Recognition of a strand surface on YabP by a nanobody

A site built largely from β-strands poses two chemical problems at once. Its exposed backbone groups and charged side chains need new partners if they are to give up water, while its nonpolar side chains need a surface of matching shape. The site considered here, on the sporulation protein YabP from Alicyclobacillaceae, mixed these kinds of chemistry along two stretches of strand and their adjoining loops. The binder was a nanobody, with three variable loops, CDR1 to CDR3.

Target sequence, possibly a single domain of the protein: MSDASVHHVQLENRQRAEITGVTSVESFDITEFTLTTSAGVLQVHGADLHMKHLDLESGHVIIEGLVTGMQYLPESKKKRGLTTRLKW

Starting nanobody: DVQLVESGGGLVQAGGSLRVSCAASGRTIRDYMIGWFRQAPGKEREFVAAIIPQLGRTYYADSVKGRFTISRDSAKNTVYLQMNSLKPEDTAVYYCAAMELDFTSPGYRPEDYDYWGQGTQVTVSS

All structures and outcomes below were predicted by computation rather than measured, and real binding may differ. Residues are numbered sequentially along each chain, without an antibody numbering scheme. A script chose the replacements, and each mutant was made from and compared with the working design, the best design up to that point.

(1) The first mutant combined R57L in CDR2 with F103V in CDR3. The starting nanobody had no reliable placement on the target, so neither old residue had assignable contacts. The calculation was essentially indifferent to the pair, which was not kept. Removing a charge and shrinking an aromatic side chain left the placement uncertain.

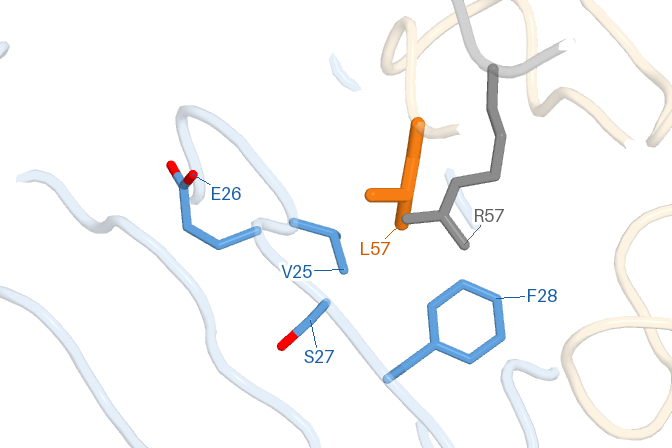
Binder replacement R57L, with the old side chain in gray, the new one in orange, and target V25, E26, S27 and F28 in blue. Here and below, any dashes link polar atoms that lie close in one sampled model; the text goes by what most predictions agree on, which may be fewer bonds.

(2) L55F exchanged a CDR2 leucine, whose partners were undefined, for a larger aromatic residue. This mutant was disfavored by the calculation. It could not be placed reliably either, so no contact explained the loss.

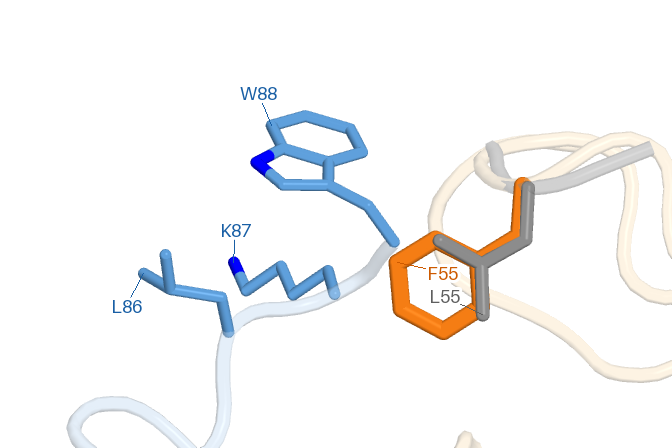
Binder replacement L55F with target L86, K87 and W88, the old binder overlaid on the new pose.

(3) T28S and Y32F removed a methyl and a hydroxyl group, respectively, from CDR1 residues with no established partners. The pair was neither favored nor disfavored. The binding geometry remained unresolved, and the starting sequence stayed as the working design.

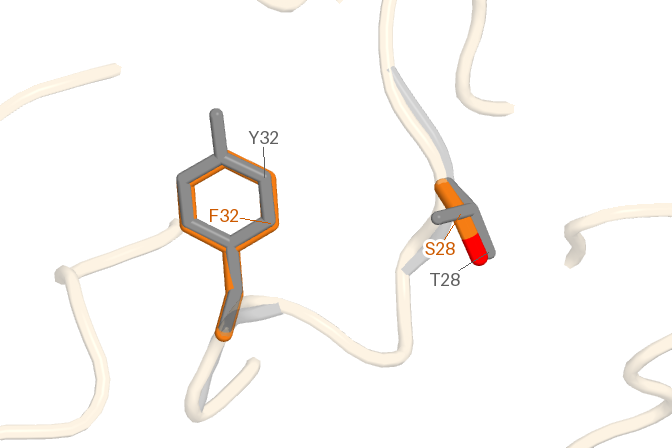
Binder replacements T28S and Y32F, the old binder overlaid on the new pose.

(4) Two arginines with undefined contacts were exchanged, through R30H in CDR1 and R57P in CDR2. The calculation disfavored the combination, and no dependable complex emerged. Lost positive charge or proline's restriction of the backbone might have contributed, but the two could not be separated.

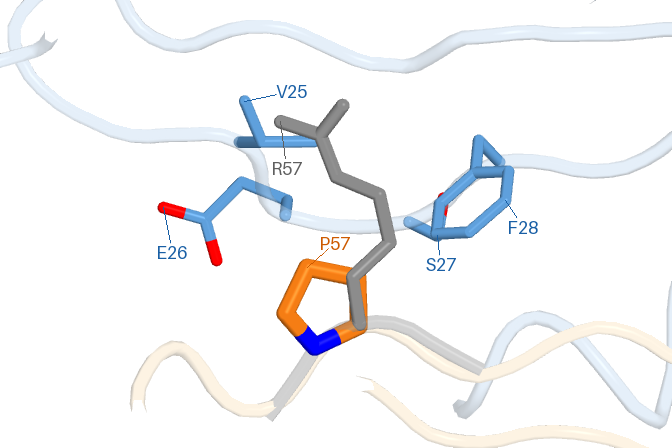
Binder replacement R57P with target V25, E26, S27 and F28, the old binder overlaid on the new pose.

(5) Q54N shortened an amide side chain in CDR2, while L101W put a bulky indole into CDR3. The partners of both old residues were unknown. The mutant was disfavored, and its position on the target was too uncertain to suggest why.

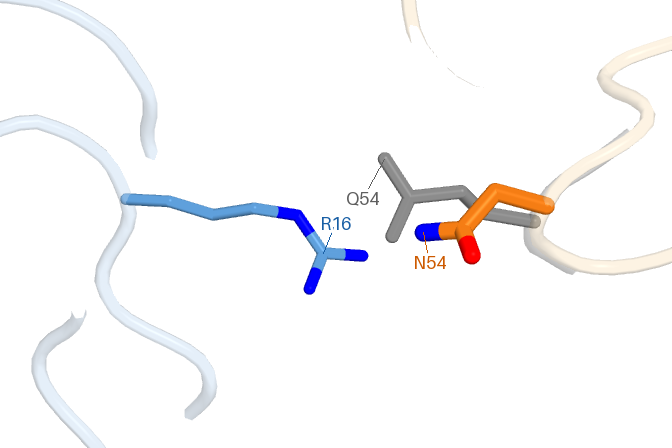
Binder replacement Q54N with target R16, the old binder overlaid on the new pose.

(6) L101G removed the side chain of that same CDR3 leucine, still without assigned contacts. The calculation favored this mutant, and it became the working design. The nanobody now had a well-defined position, with CDR2 against target V25, L54 and L56 and the CDR3 backbone hydrogen-bonded to that of target M51. G101 itself only grazed target M51 and K52, so its benefit was probably indirect. Glycine takes little room and permits unusual backbone angles, either of which could have let its neighbors reach the strand.

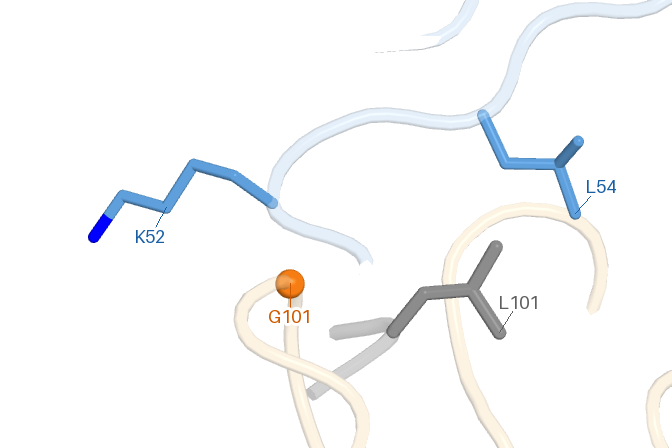
Binder replacement L101G with target K52 and L54.

(7) M99N and S105G were made together in CDR3. M99 had no persistent contact with the target, whereas S105 lay against target F28 and hydrogen-bonded to its backbone. The calculation showed no clear preference, and the working design was retained. Neither N99 nor G105 engaged the target consistently. The serine's contacts therefore seemed dispensable in this setting, unless the other replacement had offset their loss.

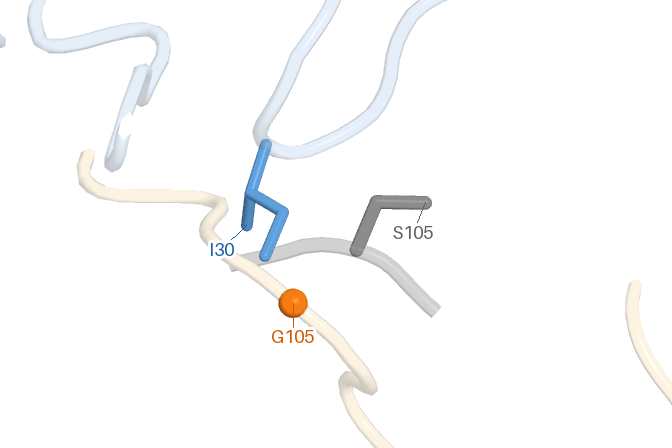
Binder replacement S105G with target I30, the old binder overlaid on the new pose.

(8) L55M and F103M put methionine at two nonpolar positions. Binder L55 had rested against target V25, L54 and L56, while F103 covered target F28 and M51 and shared a backbone hydrogen bond with the latter. The double replacement was disfavored, and the complex lost its definition. Methionine is also hydrophobic, but its flexible chain may have been a poor substitute for a branched leucine or a flat ring. Either position could have been responsible.

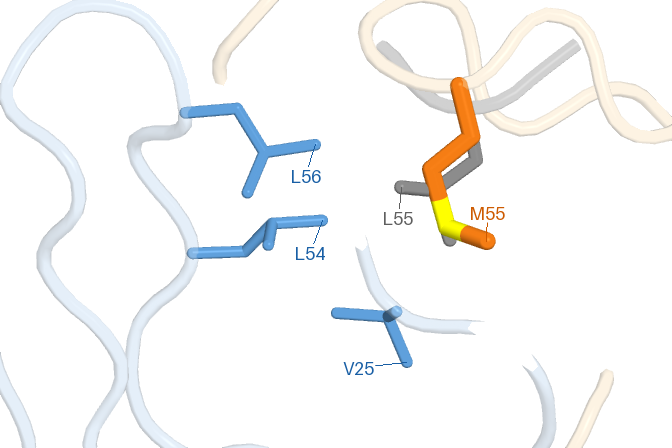
Binder replacement L55M with target V25, L54 and L56.

(9) Q54R altered a CDR2 glutamine that hydrogen-bonded to the backbone of target L54 and L56 and also lay against that L54. This single replacement was strongly disfavored by the calculation, and no reliable placement remained. A glutamine amide can both donate and accept hydrogen bonds, which suits an exposed peptide backbone. Arginine's side chain is longer, charged and only a donor, and probably could not reproduce the arrangement.

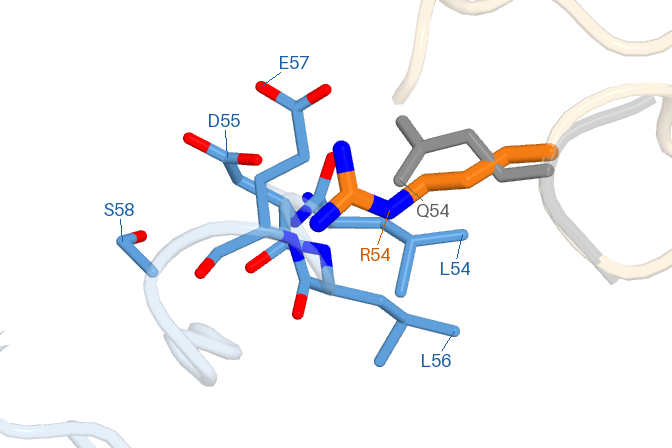
Binder replacement Q54R with target L54 through S58, the mutant overlaid on the earlier pose.

(10) Q54L was paired with D102V. Binder Q54 made the backbone hydrogen bonds just described, and D102 lay against target K52 while pairing its main chain with that of target M51. The calculation strongly disfavored the mutant, whose contacts could not be assigned. Leucine approaches glutamine in size but has no polar group to offer the target backbone. That was a plausible cause, although this comparison did not separate it from the effect of the valine.

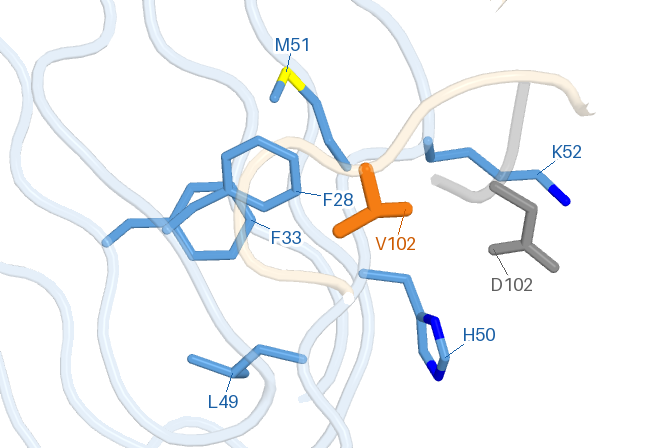
Binder replacement D102V with target residues including H50, M51 and K52, the mutant overlaid on the earlier pose.

(11) D102V next appeared with P106R, again changing the aspartate beside target M51 and K52, along with a CDR3 proline that had no lasting target contact. Strongly favored by the calculation, this pair joined L101G in the working design. V102 now packed against target H50, R106 against target I30, and S105 against target D29.

The rearrangement cost the backbone hydrogen bond at binder position 102, a salt bridge from binder R30 to target E57, and both the packing of F103 and the hydrogen bond of S105 with target F28. A better overall seating of CDR3 presumably outweighed these losses, though neither replacement could be credited alone. The acceptance of valine here also pointed toward Q54L as the liability in mutant 10.

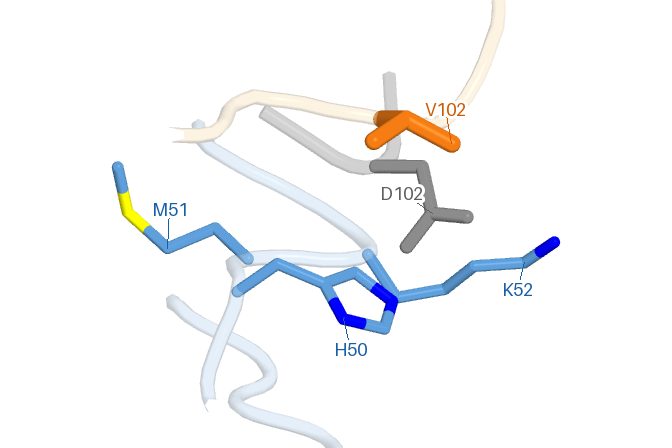
Binder replacement D102V with target H50, M51 and K52.

(12) Q54H and R106F introduced rings in place of the glutamine bonded to the backbone of target L54 and L56 and the arginine resting on target I30. The result was strongly disfavored, with no trustworthy geometry for the complex. Histidine can form hydrogen bonds, but perhaps not with glutamine's reach and orientation. Phenylalanine may also have fitted poorly where a flexible chain had lain.

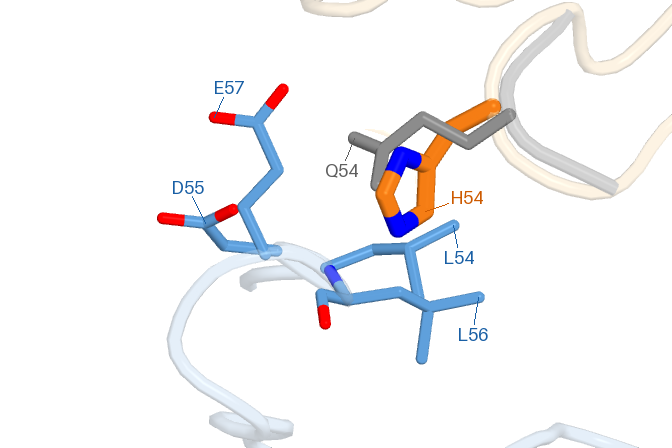
Binder replacement Q54H with target L54, D55, L56 and E57, the mutant overlaid on the earlier pose.

(13) G101A added a methyl group where the binder skimmed target M51 and K52, and R106S shortened the side chain that met target I30. The calculation disfavored this pair by a wide margin. A101 made only glancing contact with target M51, K52 and H53, and S106 had no steady partner, although F103 regained its packing against target F28. Serine was probably too short to reach target I30, and alanine may have restricted the loop, but their shares of the loss were unknown.

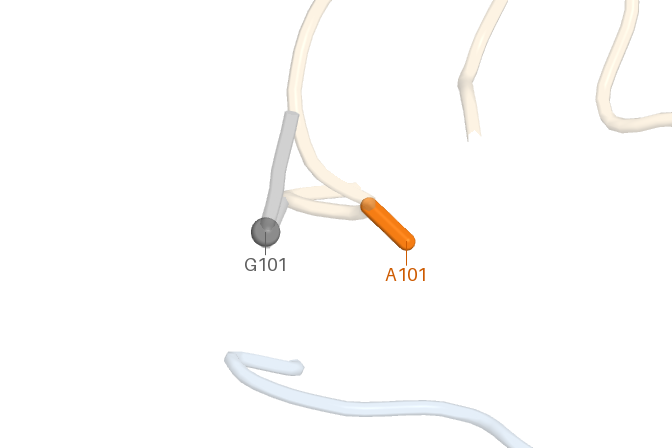
Binder replacement G101A, the old binder overlaid on the new pose.

(14) Y32F, now made alone, removed the hydroxyl from a CDR1 tyrosine that had no sustained contact with the target. It was disfavored. F32 likewise found no partner, but binder V102 lost its contact with target H50. The hydroxyl may have helped support CDR3 in this arrangement, a role that need not have shown in mutant 3, where the complex was still undefined.

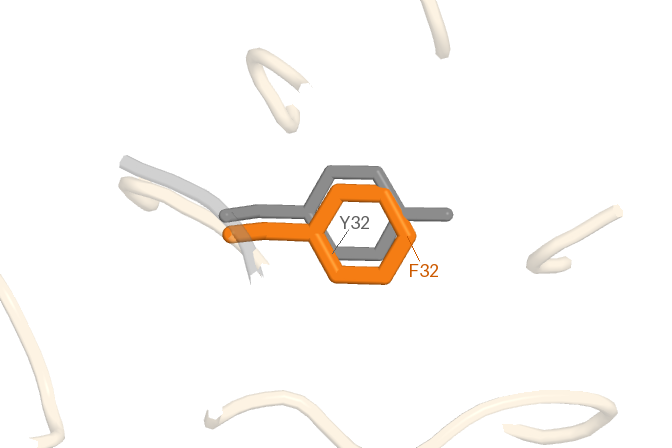
Binder replacement Y32F.

(15) M99E placed a carboxylate at the base of CDR3, where methionine had made no regular contact with the target. The calculation strongly disfavored it. E99 did not engage the target either, yet the contact between binder R106 and target I30 disappeared. Since neutral asparagine had been tolerated in mutant 7, albeit in a different sequence, the negative charge may have disturbed the loop's conformation.

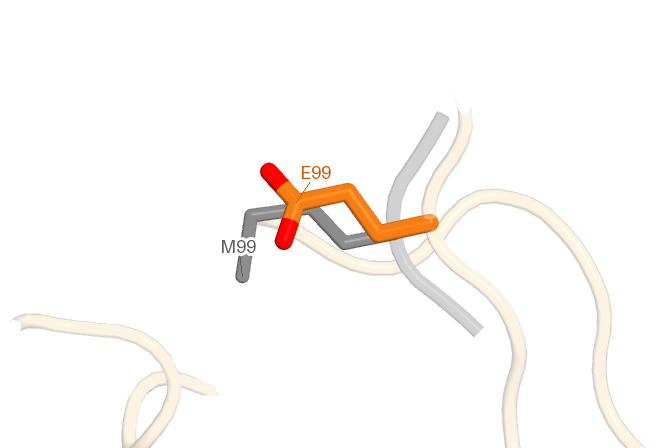
Binder replacement M99E.

(16) R30K in CDR1 was combined with G107P in CDR3. R30 had formed a salt bridge with target D55 and leaned on target E57, while G107 had no consistent target partner. The mutant was favored by the calculation, and both replacements were carried forward. K30 kept the salt bridge but not the contact with target E57, and P107 made no steady contact. Elsewhere, binder S105 gained packing against target F28, and binder R57 lost a hydrogen bond to the backbone of target E26. Proline might have stiffened CDR3 in a useful shape, but its effect was not isolated from that of lysine.

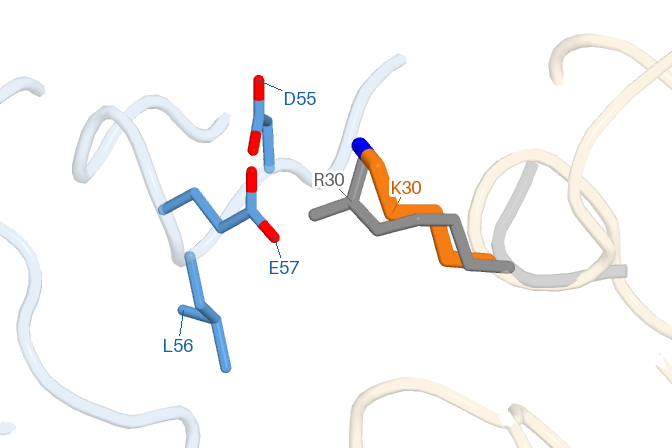
Binder replacement R30K with target D55, L56 and E57.

(17) T104S took a methyl group from a CDR3 threonine that brushed target F28 and H50. The calculation disfavored the replacement. S104 retained only a light contact with target F28. The methyl may have filled a little space near target H50, or threonine's branching may have steadied the backbone, but such faint contacts gave no firm explanation.

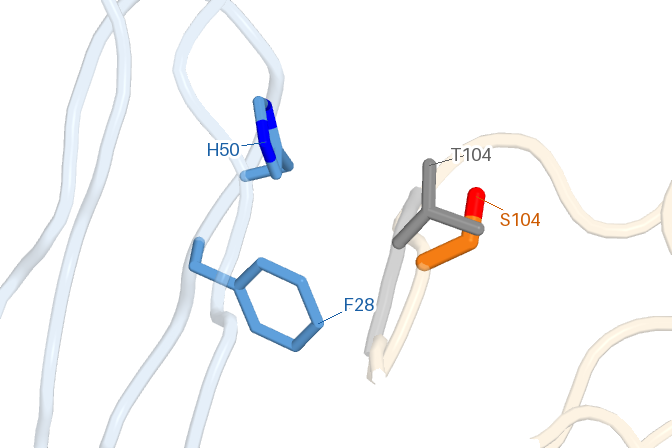
Binder replacement T104S with target F28 and H50.

(18) G101L and R106P restored two starting residues, replacing the glycine that grazed target M51 and K52 and the arginine on target I30. This reversion was strongly disfavored, and the nanobody could no longer be placed with confidence. Renewed bulk at position 101 was a likely contributor, given mutant 6, and losing the long side chain at 106 may have added to the cost.

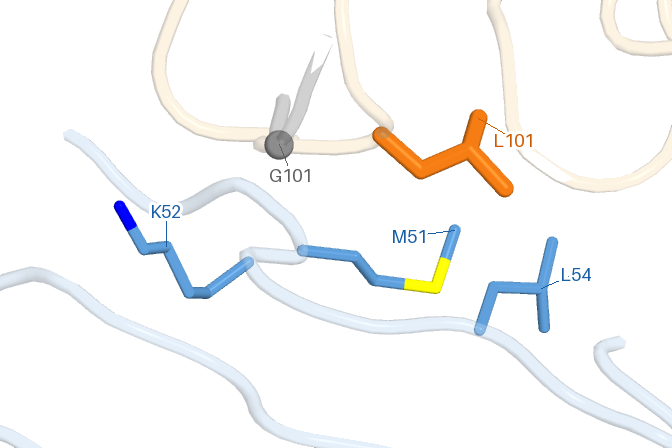
Binder replacement G101L with target M51, K52 and L54, the mutant overlaid on the earlier pose.

The best design overall was mutant 16, which carried R30K, L101G, D102V, P106R and G107P. The calculation strongly favored it over the starting nanobody and predicted its interface with confidence.

Final sequence: DVQLVESGGGLVQAGGSLRVSCAASGRTIKDYMIGWFRQAPGKEREFVAAIIPQLGRTYYADSVKGRFTISRDSAKNTVYLQMNSLKPEDTAVYYCAAMEGVFTSRPYRPEDYDYWGQGTQVTVSS

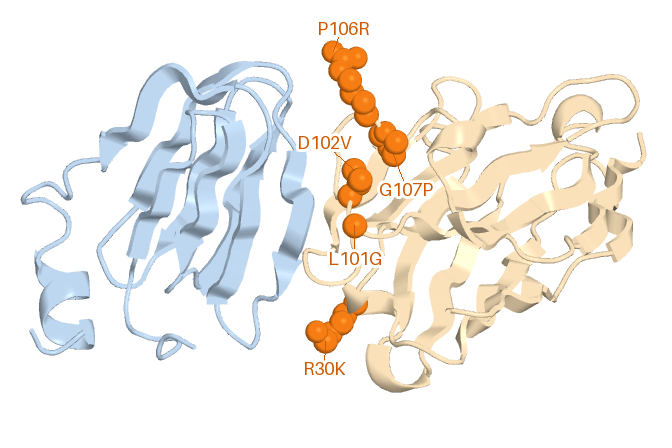
The final complex, with the target in pale blue, the binder in pale orange, and side chains that differ from the start as orange spheres.

The predictions favored a binder that satisfied the target's exposed backbone and covered the nonpolar groups beside it. In CDR2, this meant glutamine at 54, hydrogen-bonded to the backbone of target L54 and L56, with branched hydrophobic residues nearby: I52 on target F28, and L55 on target V25 and L54. In CDR3, aromatic F103 lay against target M51, H53 and L54 and paired its backbone with that of target M51. Around it, compact V102 met target H50, small S105 met target F28 and D29, and the long side chain of R106 reached target I30. In CDR1, either lysine or arginine at 30 supplied a positive partner for target D55.

Binder residues with little or no target contact also mattered, with the calculation preferring glycine at 101, tyrosine at 32 and threonine at 104, and accepting proline at 107. It disfavored bulk at 101 and glutamate at 99. It also disfavored every mutant that replaced binder Q54, L55 or R106, although most of those carried a second replacement, which left the individual costs uncertain.